# Reading Pal's surface with a nanobody

A loop phenylalanine, aromatic amid many charged neighbours, distinguishes this site on Pal, the peptidoglycan-associated lipoprotein of Cellvibrio. Every structure here, and every verdict on whether binding rises, falls or holds, is computed rather than measured.

Target sequence: MITKAIKQGLTLAVVMAFLVGCSSSDKKKTTAPAATPAPVATETAAPVKAVANVVYFEFNKYDLSPEARAILLAHAEKLKGSSAAVRLEGHASEEGSREYNMALGEKRAKAARDFLVLQGVKAASLEVVSYGEERPVATGHDEASYTQNRRVEIK

Starting nanobody: EVQLVESGGGLVQPGGSLRLSCAASGRTSSVRAMAWFRQAPGQEREFVAGISLSDGSTLYADSVRGRFTNSRDNSKNTLYLQMNSLRAEDTAVYYCAANLRGLLSTWREEHLPKYWGQGTLVTVSS

Numbering runs sequentially along each chain. Substituted residues are the nanobody's, and the partners they touch are Pal's. Positions 27 to 33 lie in the binding loop CDR1, and 99 to 114 in CDR3. Each mutant is built from and compared with the reference, the best design so far.

## Mutant 1

Q: Arg27 hydrogen-bonds to Pal's His141. Arg101 lies against Phe59 and forms salt bridges with Glu95 and Glu143, near the positive Arg150. What do tyrosine in place of Arg27 and isoleucine in place of Arg101 do to binding?

A: They weaken predicted binding, and no reliable pose emerges. Isoleucine cannot pair with glutamates, a plausible cost, though either substitution could be responsible.

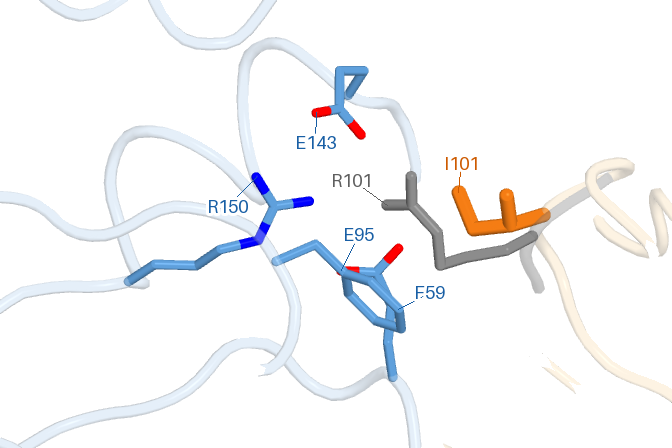
Isoleucine in place of Arg101, overlaid on the earlier pose near Phe59, Glu95, Glu143 and Arg150, with old side chain gray, new orange and target blue. Dashes in these pictures mark polar contacts in a single prediction; the text follows the consensus of the predictions, so the two can differ.

## Mutant 2

Q: Ser30 only grazes His141, and Pro113 grazes Gly96 and Ser97. Is arginine in place of Ser30, with tryptophan in place of Pro113, deleterious?

A: No, it is predicted to be highly advantageous, and becomes the reference. Arg30 rests against His141 and hydrogen-bonds to it, while Trp113 just brushes Ser97 and the binder's Leu112 loses a backbone hydrogen bond to Gly96. Arginine's reach probably helps, but tryptophan may contribute too.

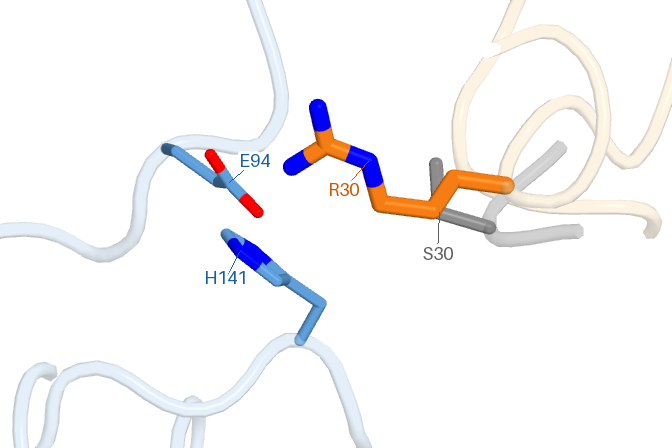
Arginine in place of Ser30, with Pal's Glu94 and His141.

## Mutant 3

Q: Arg30 bonds to His141, and Leu112 nestles against Phe59, Asn60 and Tyr100. If we put leucine in place of Arg30 and valine in place of Leu112, do we lose affinity?

A: Yes, predicted affinity falls sharply. Leu30 touches His141 without hydrogen bonding, and Val112 merely skims Gly96, apparently too short to reach the aromatic rings. The binder's His111 also loses its backbone bond to Ser97.

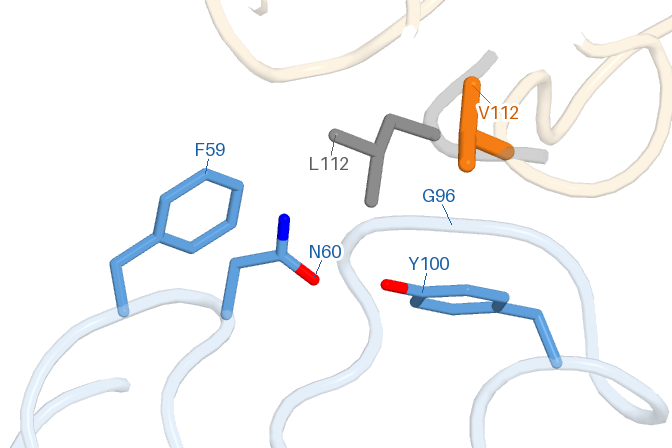
Valine in place of Leu112, with Pal's Phe59, Asn60, Gly96 and Tyr100.

## Mutant 4

Q: Arg30 engages His141, and Thr106 touches Phe59. Any binding benefit from lysine in place of Arg30 and tyrosine in place of Thr106?

A: Yes, a predicted benefit, and both carry forward. Lys30 stays against His141 but trades the hydrogen bond for a salt bridge with Glu94. Tyr106 covers Asn60 as well as Phe59. Charge pairing and a broader side chain could each help.

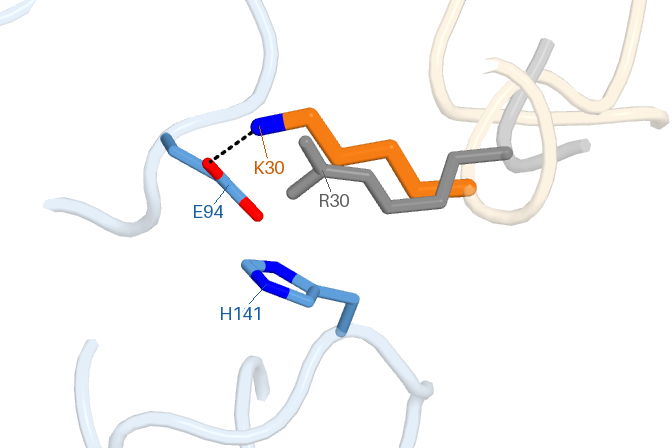
Lysine in place of Arg30, with Pal's Glu94 and His141.

## Mutant 5

Q: Lys30 pairs with Glu94 and touches His141; Asn99 has no stable partner. What do arginine in place of Lys30 and lysine in place of Asn99 do to binding?

A: They weaken it in the model. Arg30 recovers the His141 hydrogen bond without the salt bridge, Lys99 finds no partner, and the binder's Arg101 stops packing against Glu95. Either lost contact may matter.

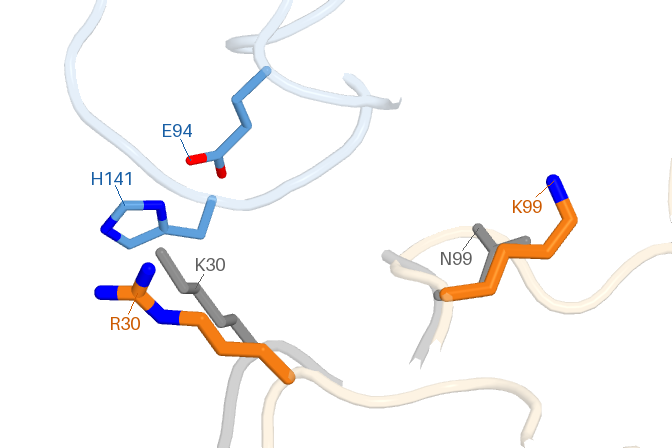
Arginine in place of Lys30 and lysine in place of Asn99, with Pal's Glu94 and His141.

## Mutant 6

Q: Lys30 bridges to Glu94, while Glu109 makes no lasting contact. Is arginine in place of Lys30, with asparagine in place of Glu109, deleterious?

A: Yes, it is predicted to be. Yet Arg30 both keeps the salt bridge and hydrogen-bonds to His141, and Asn109 brushes Asn60 and Tyr100. The contacts do not explain this decline.

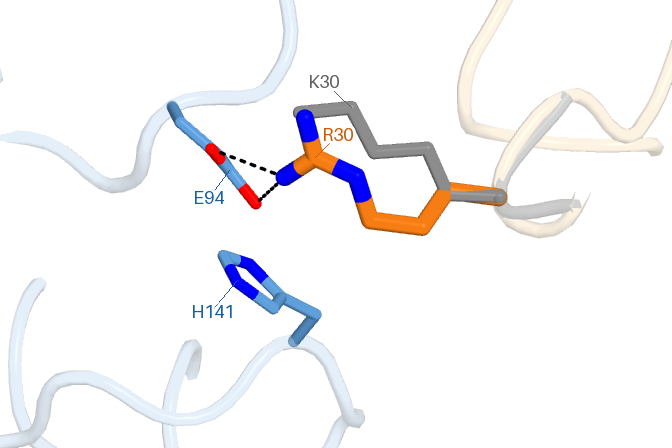
Arginine in place of Lys30 near Pal's Glu94 and His141, with the old binder overlaid on the new pose.

## Mutant 7

Q: Tyr106 and Leu112 both touch Phe59 and Asn60, and Leu112 also reaches Tyr100. If we put arginine in place of Tyr106 and glutamine in place of Leu112, do we lose affinity?

A: Yes, predicted affinity drops steeply, with no dependable pose. Two polar replacements probably suit this aromatic patch poorly.

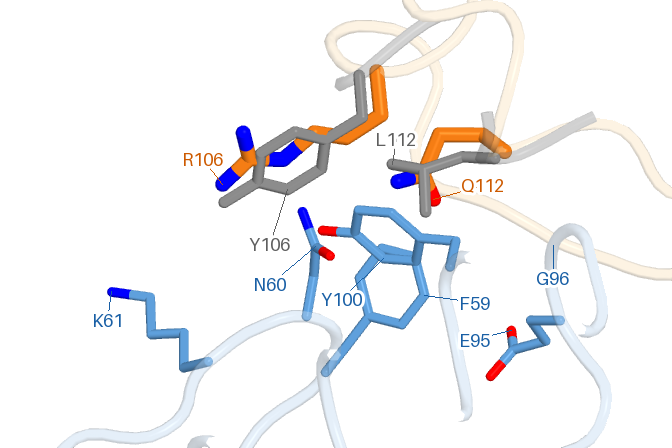
Arginine in place of Tyr106 and glutamine in place of Leu112, around Pal's Phe59, Asn60 and Tyr100.

## Mutant 8

Q: Arg101 pairs with Glu95 and Glu143, and shares Phe59 with Tyr106. Any binding benefit from phenylalanine in place of Arg101 and valine in place of Tyr106?

A: None; the pair is a major predicted liability, and its placement is uncertain. Removing a charge and shrinking a side chain may both loosen the hold around Phe59.

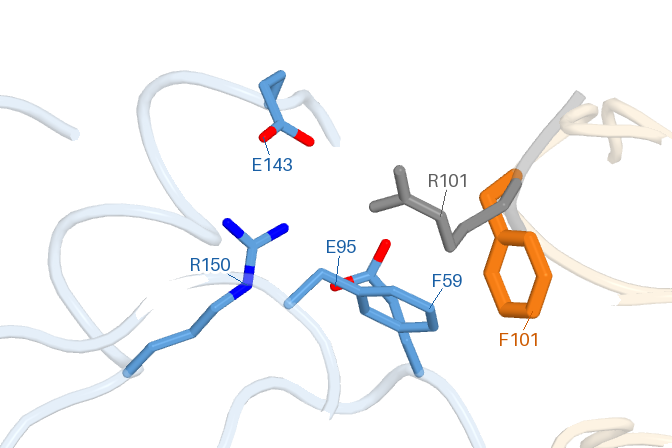
Phenylalanine in place of Arg101, overlaid on the earlier pose near Pal's Phe59, Glu95, Glu143 and Arg150.

## Mutant 9

Q: Arg101 meets Phe59 and the glutamates; Leu112 meets Phe59, Asn60 and Tyr100. What do tyrosine in place of Arg101 and phenylalanine in place of Leu112 do to binding?

A: They greatly weaken predicted binding, again without a trustworthy pose. Rings seem a poor exchange for arginine's charge, although Phe112 may also fit badly.

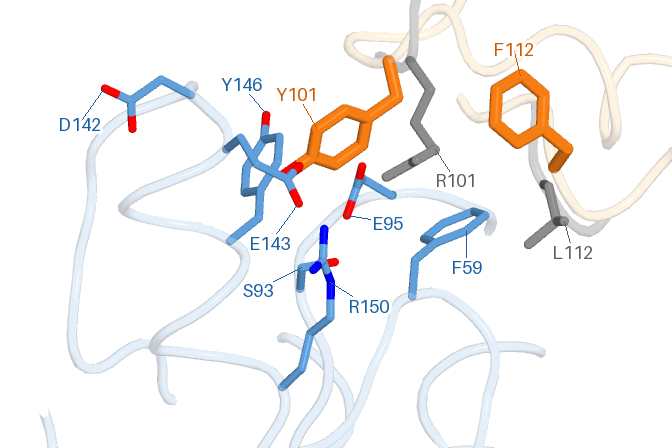
Tyrosine in place of Arg101 and phenylalanine in place of Leu112, overlaid on the earlier pose near Pal's Phe59, Glu95 and Glu143.

## Mutant 10

Q: Lys30 contacts Glu94 and His141, which Arg32 only skims. Is asparagine in place of Lys30, with tyrosine in place of Arg32, deleterious?

A: Yes, by prediction. Asn30 still touches His141 but cannot form a salt bridge, and Tyr32 has no stable partner. Less positive charge near Glu94 is a likely cause.

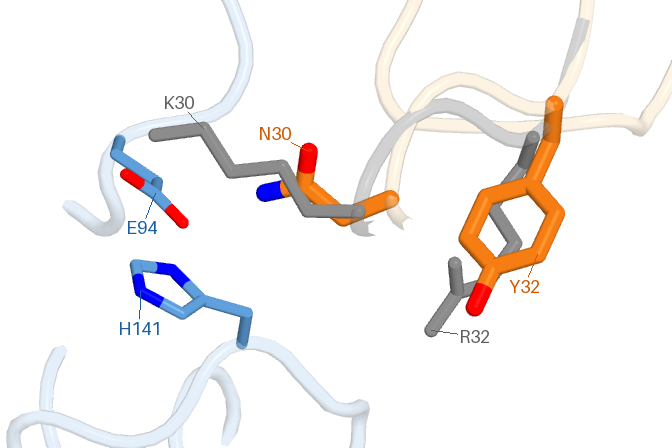
Asparagine in place of Lys30 and tyrosine in place of Arg32, with Pal's Glu94 and His141.

## Mutant 11

Q: Neither Ser29 nor Ser105 consistently touches Pal. If we put phenylalanine in place of Ser29 and glutamate in place of Ser105, do we lose affinity?

A: No, we gain predicted affinity, and this becomes the reference. Phe29 settles against His141, while Glu105 remains without a partner. Contact between the rings is the likelier explanation, though it is not tested alone.

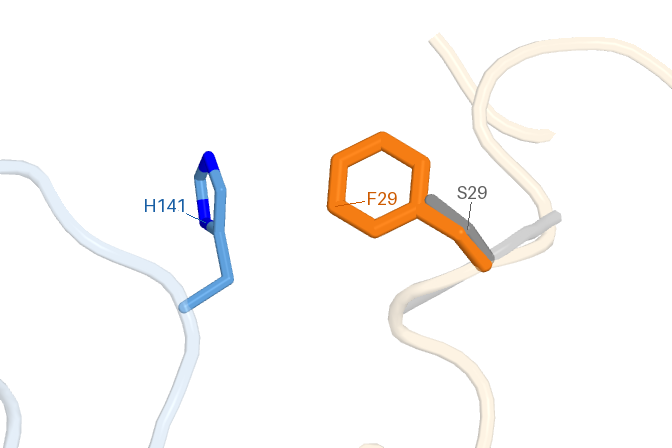
Phenylalanine in place of Ser29, with Pal's His141.

## Mutant 12

Q: Leu112 touches Phe59, Asn60 and Tyr100. Lys114, near the positive Arg98, pairs with Glu133 and hydrogen-bonds to the backbone of Glu94 and Gly96. Any binding benefit from methionine in place of Leu112 and glutamine in place of Lys114?

A: None; the computed penalty is large. Met112 keeps leucine's partners, but Gln114 only leans on Gly96. Suspicion falls on the lost salt bridge and hydrogen bonds.

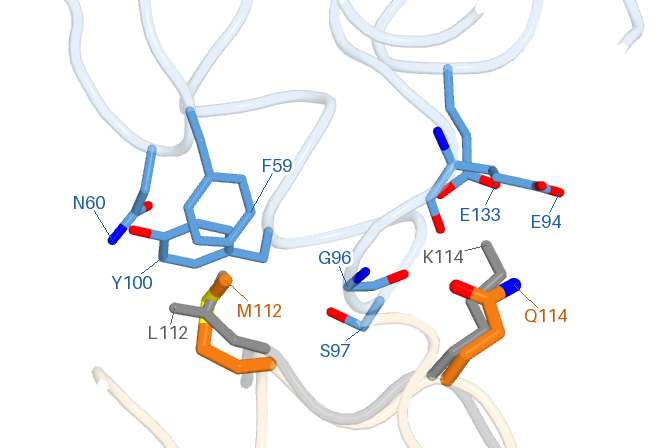
Methionine in place of Leu112 and glutamine in place of Lys114, with Pal's Phe59, Glu94, Gly96, Tyr100 and Glu133.

## Mutant 13

Q: Lys30 pairs with Glu94, and Tyr106 covers Phe59 and Asn60. What do leucine in place of Lys30 and arginine in place of Tyr106 do to binding?

A: They severely weaken modelled binding. Leu30 retains only His141, Arg106 scarcely reaches Asn60, and the binder's Leu112 loses Asn60. Both loops probably pay a price.

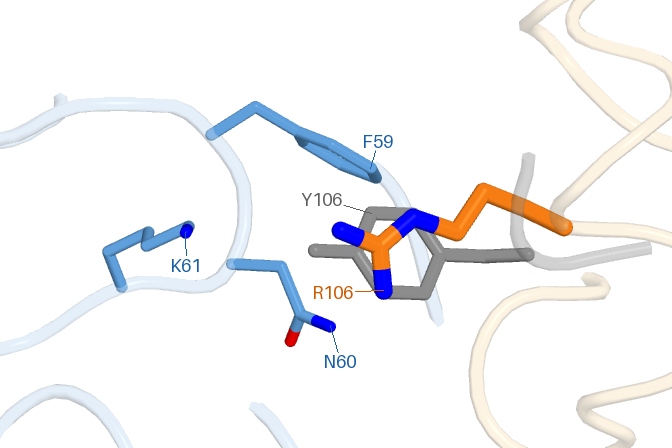
Arginine in place of Tyr106, with Pal's Phe59, Asn60 and Lys61.

## Mutant 14

Q: Phe29 rests on His141, and Lys114 engages Glu94, Gly96 and Glu133. Is isoleucine in place of Phe29, with arginine in place of Lys114, deleterious?

A: Yes, the prediction is unfavorable. Ile29 loses His141. Arg114 preserves the hydrogen bonds and salt bridge but packs against Arg98 instead of Glu94. The missing ring or closer contact between positive charges could explain it.

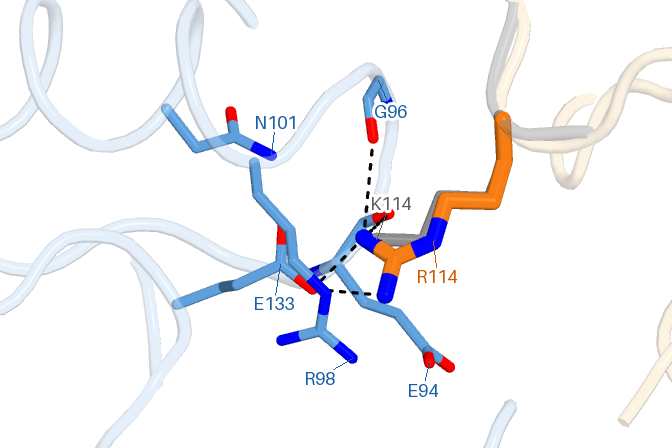
Arginine in place of Lys114, with Pal's Glu94, Gly96, Arg98 and Glu133.

## Mutant 15

Q: Arg27 hydrogen-bonds to His141; Arg101 now lies against Phe59 and Glu95, pairing with the latter. If we put tyrosine in place of Arg27 and lysine in place of Arg101, do we lose affinity?

A: Yes, predicted affinity falls. Tyr27 loses His141. Lys101 keeps Phe59 and pairs with both Glu95 and Glu143, but packs less against Glu95. Mutant 1 also has Tyr27 yet lacks a reliable pose, suggesting that charge at 101 helps, though the backgrounds differ.

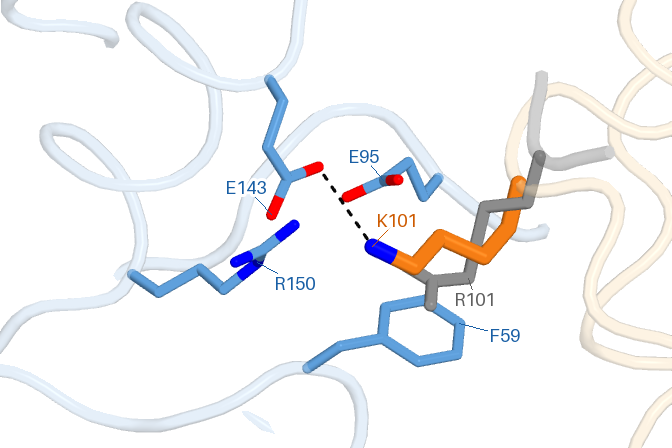
Lysine in place of Arg101, with Pal's Phe59, Glu95, Glu143 and Arg150.

## Mutant 16

Q: Lys30 contacts Glu94 and His141; Ala33 has no regular partner. Any binding benefit from serine in place of Lys30 and glycine in place of Ala33?

A: None; it is a predicted liability. Ser30 just grazes His141, and Gly33 stays out of contact. The binder's Arg27 takes over the Glu94 salt bridge and Leu103 reaches Phe59, apparently without compensating. Glycine may also loosen the loop.

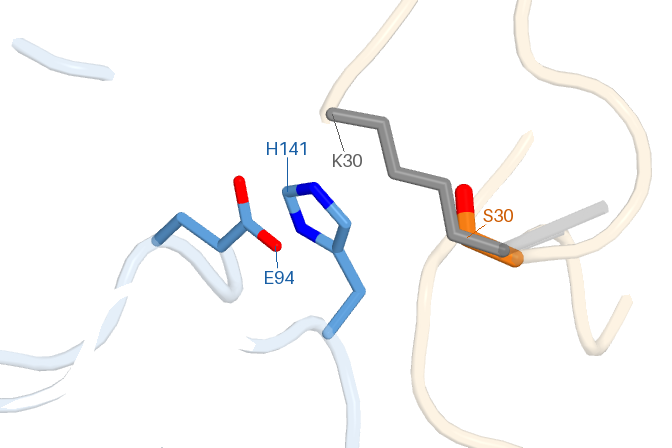
Serine in place of Lys30, with Pal's Glu94 and His141.

## Mutant 17

Q: Glu109 now brushes Asn60, and Leu112 touches Phe59, Asn60 and Tyr100. What do asparagine in place of Glu109 and arginine in place of Leu112 do to binding?

A: They markedly weaken predicted binding, and the nanobody repositions. Asn109 grazes Phe59. Arg112 keeps Phe59 but leaves Asn60 and Tyr100 to pair with Glu95, near Arg150. CDR1 loses key contacts with His141 and Glu94, which probably outweighs the new salt bridge.

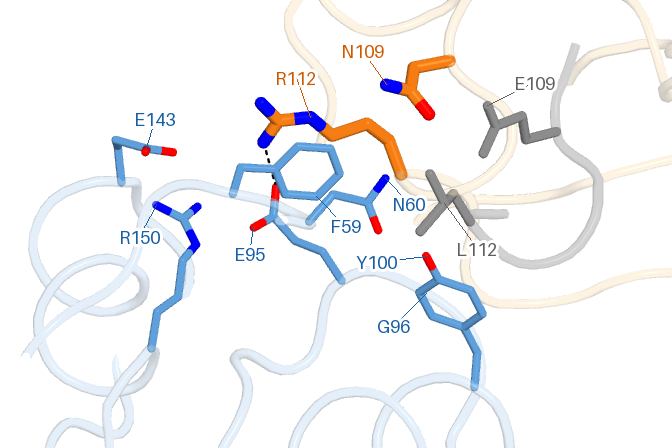
Arginine in place of Leu112 and asparagine in place of Glu109, with Pal's Phe59, Glu95, Tyr100 and Arg150.

## What Pal wants

Mutant 11 is best overall, with a confidently modelled interface and far better predicted binding than the start. It carries Phe29, Lys30, Glu105, Tyr106 and Trp113.

Final nanobody: EVQLVESGGGLVQPGGSLRLSCAASGRTFKVRAMAWFRQAPGQEREFVAGISLSDGSTLYADSVRGRFTNSRDNSKNTLYLQMNSLRAEDTAVYYCAANLRGLLEYWREEHLWKYWGQGTLVTVSS

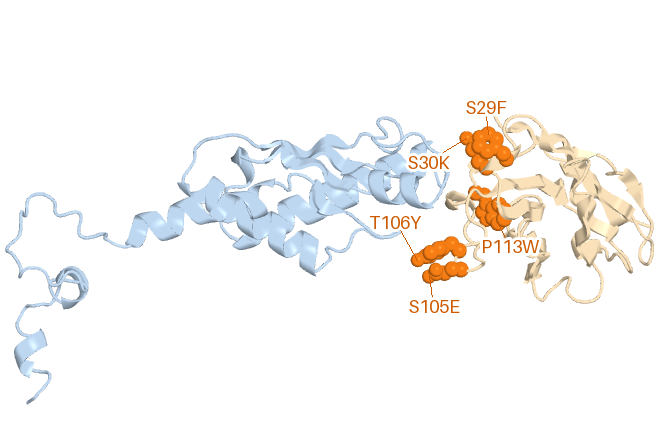
The final complex, with Pal pale blue, the nanobody pale orange and side chains that differ from the start as orange spheres.

Because substitutions come in pairs, individual preferences remain inferences. The predictions favor positive side chains facing Pal's glutamates: Lys30 at Glu94, Arg101 at Glu95, and Lys114 at Glu133 and the nearby backbone. Around Pal's His141, they favor a hydrogen-bond donor, Arg27, and a ring, Phe29. Pal's Phe59, Asn60 and Tyr100 suit the broad Tyr106 and nonpolar Leu112, while the binder's His111 bonds backbone to backbone with Ser97.

The predictions argue against removing the charge at binder positions 30, 101 or 114, shortening 112, or putting arginine at 106 or 112. Even exchanging lysine and arginine deserves caution, since a retained salt bridge does not guarantee retained predicted affinity.